Interviewer: The target is GX138_04760, a UPF0102 protein from a Bacillota bacterium, possibly just one domain of it. Its sequence: MKDRKSLGRYGENEAINYLENNDYIIRERNFLTPMGEIDIIAEKNNEIVFVEVKARSSFAYGEAYLSVGAKKKQKYRLMALFYIQNKFYQEPAYRFDIISILLDKRKERVVSLDHYKNAYV

The starting binder, a 71-residue minibinder: DDDDDDERREERKRARIRFLARTIRALASAIFFIGKNDPRLAAILVRMMVRVADELREVREELAEIERREQ

Computed backbone of the complex, before any changes:
């Protein structure tokens, strides 16, 4: 059985495949900021999309993975600001998405993938 | 047309000024919210805010110079 680090990397790879198949351009993976790491930064239709990937390997762990407090929302906003201030002369349109992936524990396939757009309003 | 090019340059600088000003406001809010709980991160954000403020002054000066030459 693969550890949690391998599960996360596999989930991120599958999220990248999904995004590319849905006409997103991948700008960054695992982008480091002083406030933390952004899993995926993508672009579609002149909009920058900051993506958090949540991978899990069991139905038995039905967790409330979309619970986000005000402090966590502020953290994501700062990380996005850090990226866009360094990369764009003018403020771009941008949003925050979550991709939730349920993987077979043997890590052989994706059981389900859900893409939640505008998850951190 | 040279007038259209000048207008575009000025408009780009105004857009930059608005973005920099918004960035400063966001950083100031974050520094206030974070400061007592994580002083090292707050210091990083202060340094970023200083750099952004310096650029804001610079872009404002550049825009003002363009406007003076047009008079």
């Amino acid at each position: 059985m693969k550890d949690r680090k391998s599960l996360g990397r596999y989930g991120e790879n599958e999220a990248i495949n999904y995004l590319e198949n849905n006409d997103y351009i991948i700008r960054e993976r695992n982008f480091l900021t002083p406030m933390g790491e952004i899993d995926i930064i993508a672009e579609k239709n002149n909009e920058i999309v900051f993506v958090e990937v949540k991978a899990r390997s069991s139905f038995a762990y039905g967790e409330a993975y979309l619970s986000v407090g005000a402090k966590k929302k502020q953290k994501y906003r700062l990380m996005a600001l850090f990226y866009i201030q360094n990369k764009f002369y003018q403020e771009p349109a941008y949003r925050f998405d979550i991709i939730s992936i349920l993987l077979d524990k043997r890590k052989e396939r994706v059981v389900s993938l859900d893409h939640y757009k505008n998850a951190y309003v | 047309d040279d007038d259209d090019d000048d207008e575009r340059r000025e408009e780009r600088k105004r857009a930059r000024i608005r973005f920099l000003a918004r960035t400063i406001r966001a950083l100031a809010s974050a520094i206030f919210f974070i400061g007592k709980n994580d002083p090292r991160l707050a210091a990083i954000l202060v340094r970023m805010m200083v750099r952004v403020a310096d650029e804001l002054r610079e872009v404002r000066e550049e825009l003002a110079e363009i406007e003076r030459r047009e008079q």

What is the site like?

Designer: It includes a helical stretch of the target, with L78, L81, F82 and Q85, and loops carrying P34, M35 and F88 through E91. The binder faces it with two helices. All the structures and outcomes here are computed predictions, not measurements.

Interviewer: The first trial makes binder substitutions K13R and F19S. K13 grazes target Y89, while F19 rests against I84, Q85, Q90 and E91. What happens?

Designer: Predicted binding is far weaker, with no reliable pose. Serine probably leaves the ring's space empty, though K13R may contribute.

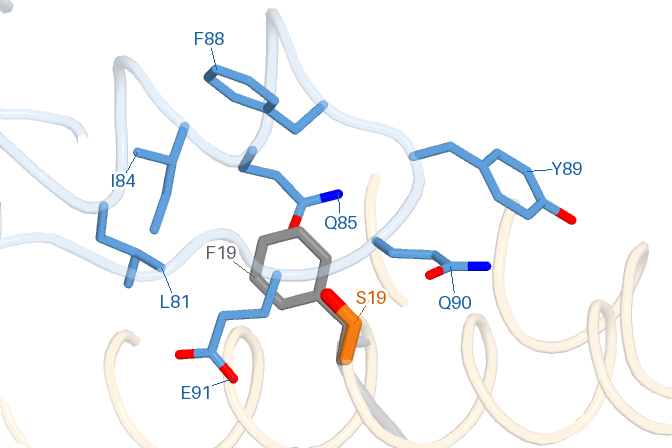
F19S overlaid on the earlier pose near I84, Q85, Q90 and E91, with the old side chain gray, the new one orange and target residues blue. These views use one predicted model apiece and draw its polar contacts as dashes; a bond that most other predictions lack is treated as absent in the text.

Interviewer: Next come K13H, F19L and T23I. T23, also on the first helix, packs against and hydrogen-bonds to target Q85.

Designer: This is predicted to bind much worse, and its placement is uncertain. Isoleucine lacks threonine's hydroxyl and leucine lacks a flat ring, so either could matter.

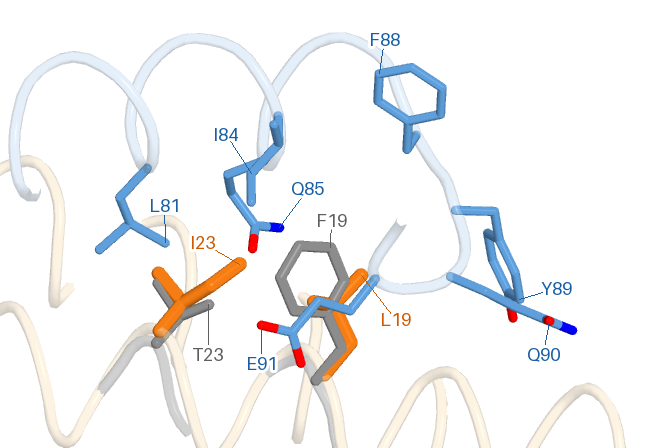
F19L and T23I overlaid on the earlier pose near I84, Q85 and E91.

Interviewer: And R16V with M48L? R16 lies against target Y89 and hydrogen-bonds to the F88 and Y89 backbone. M48, on the second helix, touches target F82.

Designer: The predicted effect is strongly negative, leaving no dependable pose. Valine's side chain cannot make those hydrogen bonds, a plausible cause, though M48L isn't tested alone.

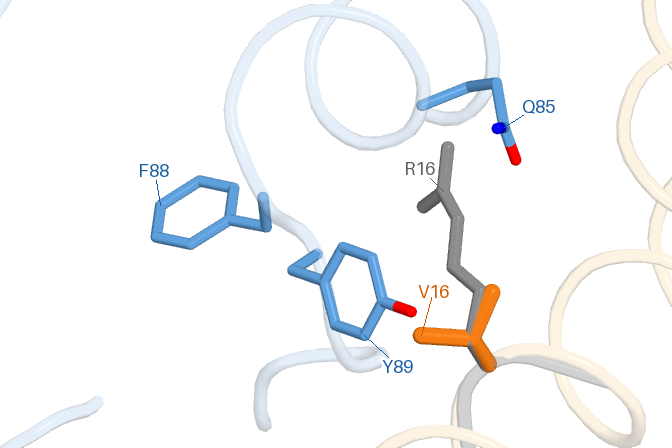
R16V overlaid on the earlier pose beside F88 and Y89.

Interviewer: What about I34Y, N37T and L45V? Binder I34 brushes target L78, N37 has no steady partner, and L45 just reaches target M35.

Designer: Predicted binding is far stronger, and this becomes the working design. Y34 packs against target K71, Q74 and L78 and hydrogen-bonds to the K71 and K75 backbone. T37 meets K71, and V45 meets L78. Elsewhere, R16 gains a hydrogen bond to Q85, F33 reaches target A70, and I44 reaches M35. Tyrosine's broad ring and polar tip plausibly anchor this end, but the three substitutions share the credit.

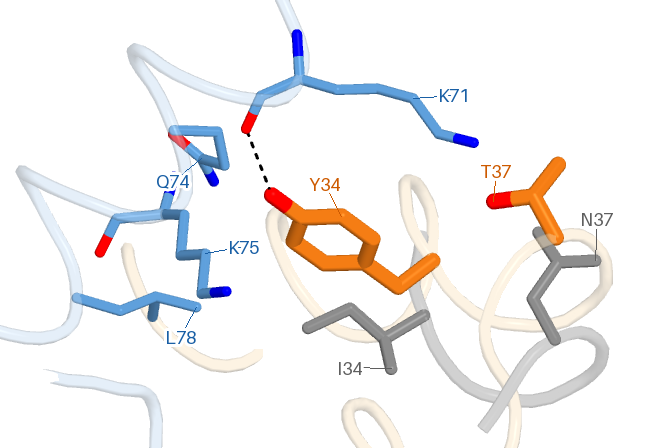
I34Y and N37T with K71, Q74, K75 and L78.

Interviewer: Now R16K and R22K. R16 holds target Q85, F88 and Y89, and R22 forms a salt bridge with target E91.

Designer: It is less likely to bind, by the model. K16 keeps the backbone hydrogen bonds but loses the one to Q85, while K22 keeps the salt bridge. Charge alone may not replace arginine's broader hydrogen-bonding head.

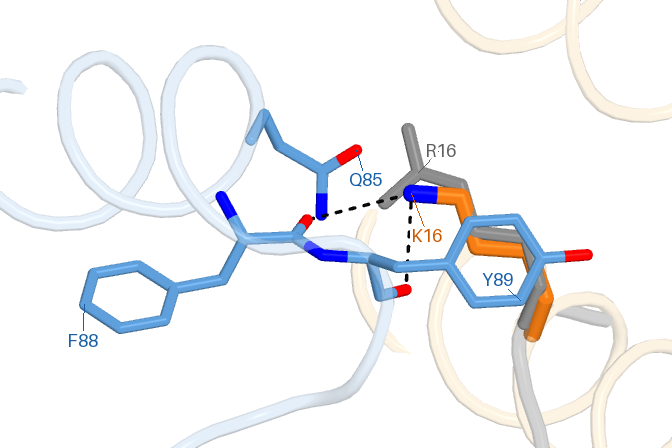
R16K with Q85, F88 and Y89.

Interviewer: Then L20N, M48F and R69K? L20 skims target Q85, M48 touches F82, and R69 has no stable contact.

Designer: Predicted binding is much weaker, and no trustworthy pose emerges. These contacts don't reveal which substitution is responsible.

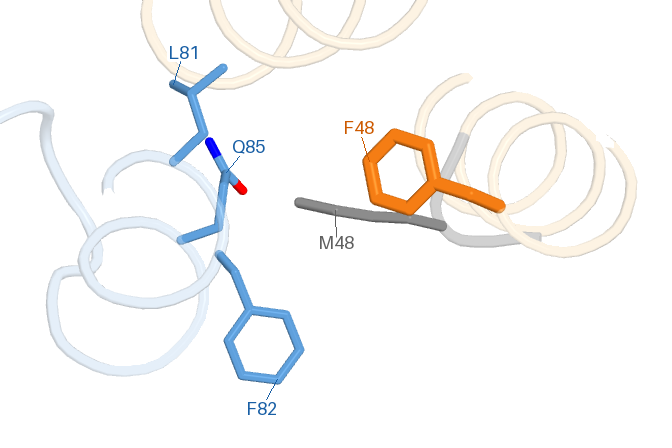
M48F overlaid on the earlier pose near L81, F82 and Q85.

Interviewer: How about F19L with A26I? F19 still sits against I84, Q85, Q90 and E91, and A26 lightly touches target Q74 and L81.

Designer: The predicted effect is heavily negative, with no settled pose. Leucine may cover too little surface, or isoleucine may crowd the target helix.

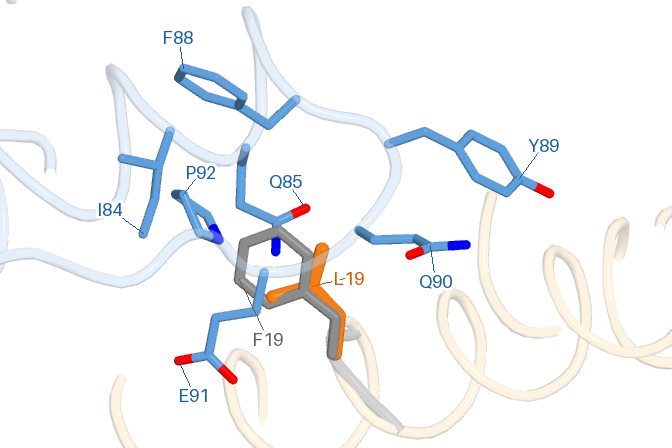
F19L overlaid on the earlier pose near I84, Q85, Q90 and E91.

Interviewer: R16L and F19Y change both the arginine bonded to the target's loop and the ring beside it.

Designer: That variant is predicted to bind far worse and can't be placed reliably. Tyrosine preserves the ring, so leucine's inability to donate side-chain hydrogen bonds may be enough, although the added hydroxyl could also fit poorly.

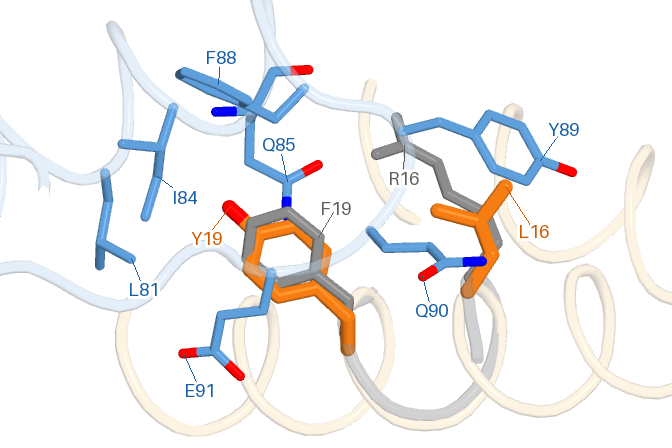
F19Y and R16L overlaid on the earlier pose near Q85, F88, Y89 and E91.

Interviewer: And R16Y with Y34T? R16 bonds to the backbone at F88 and Y89, and Y34 to the backbone at K71 and K75.

Designer: By the model, it is much less likely to bind, and the pose is unresolved. Both ends of the interface probably suffer, since threonine is short and tyrosine lacks arginine's charge and flexibility.

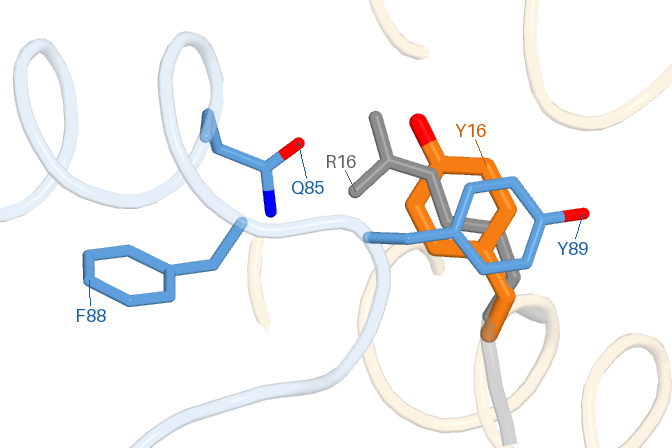
R16Y overlaid on the earlier pose near Q85, F88 and Y89.

Interviewer: Next, L20N and T23L. L20 only skims target Q85, whereas T23 hydrogen-bonds to it.

Designer: Predicted binding is far weaker. N20 still skims Q85, and L23 packs against L81 and Q85 without the hydrogen bond. Binder E55 picks up a bond to Q85, but R16 loses its own, F19 leaves Q90, and Y34 leaves L78. That suggests the binder sits less snugly.

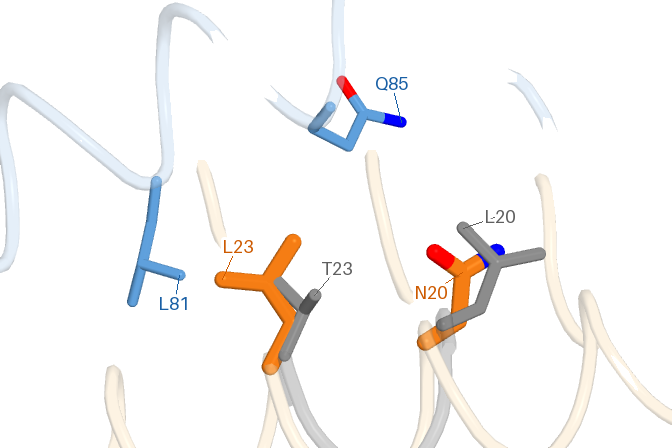
T23L and L20N with L81 and Q85.

Interviewer: What of M48F with E55D? M48 touches F82, and E55 has no lasting target contact in the working design.

Designer: The predicted effect is positive, and both substitutions are carried forward. F48 packs against target M35, L81, F82 and Q85, while D55 has no steady partner. F19 gains Y89, although A15 loosens from Q90 and R16 loses its Q85 bond. The ring probably fills a largely hydrophobic patch more fully, but E55D could help too. The earlier M48F variant may have suffered from its other substitutions.

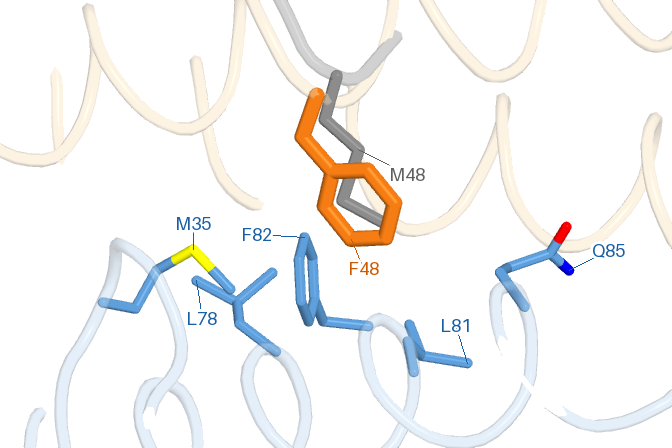
M48F with M35, L78, L81, F82 and Q85.

Interviewer: Now F33L, Y34L and V59F. F33 lies against target K71 and Q74, Y34 packs and hydrogen-bonds alongside it, and V59 grazes Y89.

Designer: It is predicted to bind much worse, with no credible pose. Losing both rings and the tyrosine hydroxyl probably undermines the hold on the target helix, and the bulkier F59 may interfere too.

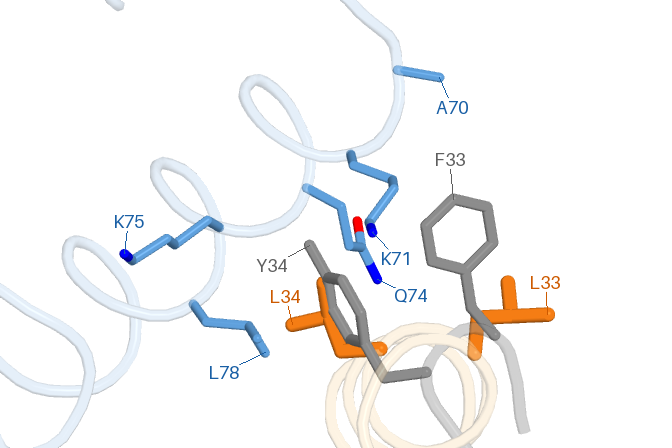
Y34L and F33L overlaid on the earlier pose near K71, Q74, K75 and L78.

Interviewer: And D1G with L20N? D1, at the binder's tip, has no steady contact, and L20 just brushes Q85.

Designer: The predicted effect is sharply negative, and the pose is unreliable. Contacts don't explain it, but every variant with L20N fares badly. Perhaps leucine supports the binder's own fold, as asparagine suits helices poorly.

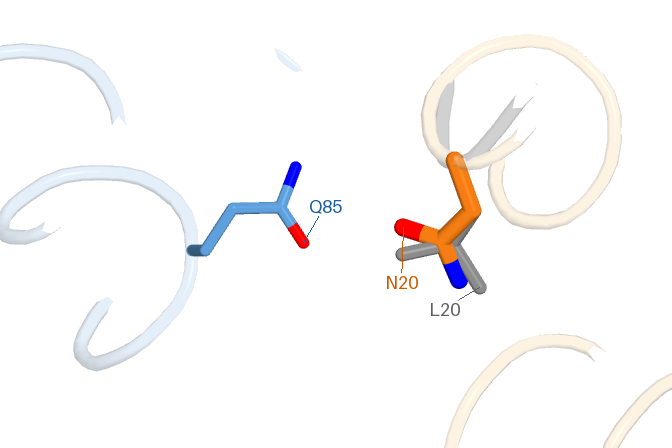
L20N overlaid on the earlier pose beside Q85.

Interviewer: Then K13I, T23L and A30L? K13 grazes Y89, T23 bonds to Q85, and A30 sits against target Q74 and L78.

Designer: Predicted binding is weaker. I13 and L30 keep the same partners, and L23 again trades the hydrogen bond for packing against L81. F48 shifts from M35 toward L78, while A15 regains Q90 and V52 meets Q85. The added packing apparently doesn't make up for the lost bond or possible crowding at position 30.

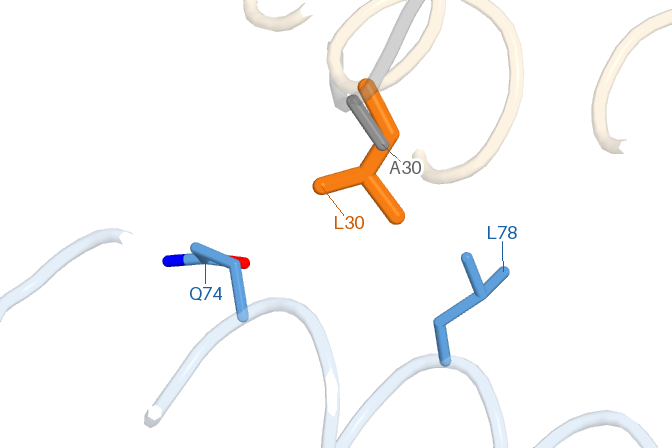
A30L with Q74 and L78.

Interviewer: What about A15T and F19I? A15 lightly touches Q90, and F19 now spans I84, Q85, Y89, Q90 and E91.

Designer: It is far less likely to bind, by the model, and has no clear pose. Isoleucine probably can't match the ring's coverage, though A15T may add to the problem.

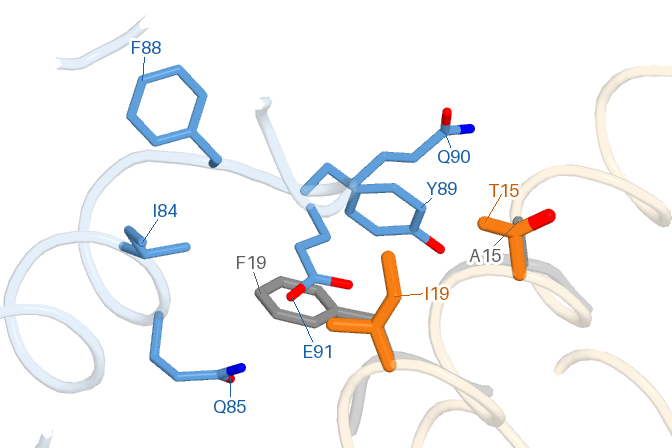
F19I and A15T overlaid on the earlier pose near I84, Q85, Y89 and Q90.

Interviewer: And R22K with T23I? R22 pairs with target E91, and T23 hydrogen-bonds to Q85.

Designer: Predicted binding is much weaker, without a convincing pose. Lysine kept the salt bridge earlier, so losing threonine's hydroxyl seems the likelier cause.

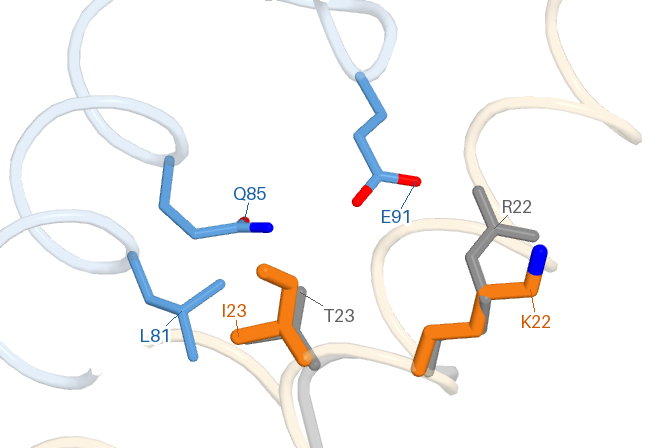
T23I and R22K overlaid on the earlier pose near L81, Q85 and E91.

Interviewer: Which design is best overall?

Designer: The one carrying I34Y, N37T, L45V, M48F and E55D. It is predicted to bind far better than the start, with a confidently modelled interface. Its sequence: DDDDDDERREERKRARIRFLARTIRALASAIFFYGKTDPRLAAIVVRFMVRVADDLREVREELAEIERREQ

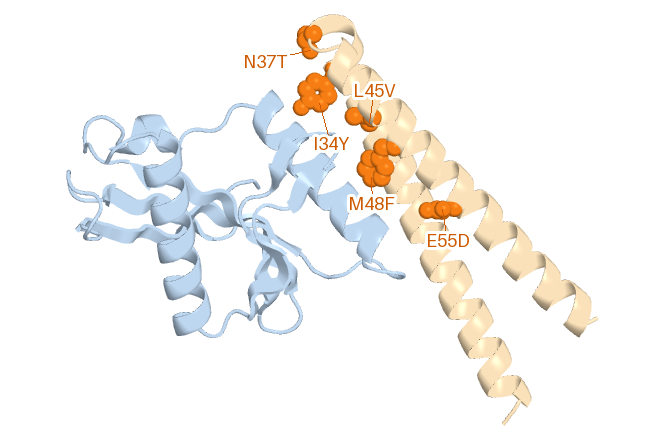
The final complex, with the target pale blue, the binder pale orange and the changed side chains as orange spheres.

Interviewer: So what does this target want from a binder?

Designer: At one end, the predictions favor binder R16 to hydrogen-bond to the F88 and Y89 backbone, F19 to spread across I84 and the loop, and R22 to pair with E91. In the middle, they favor T23's hydroxyl for Q85 and a small A30. At the other end, they favor aromatic F33 and Y34 against K71 and Q74, with the tyrosine also bonding to backbone. On the second helix, hydrophobic L41, I44, V45 and F48 cover target P34, M35, L78 and F82.

They disfavor smaller side chains in place of the rings at 19, 33 and 34, nonpolar replacements at 16 and 23, and asparagine at 20. Because substitutions always come in groups, each single-position preference remains an inference.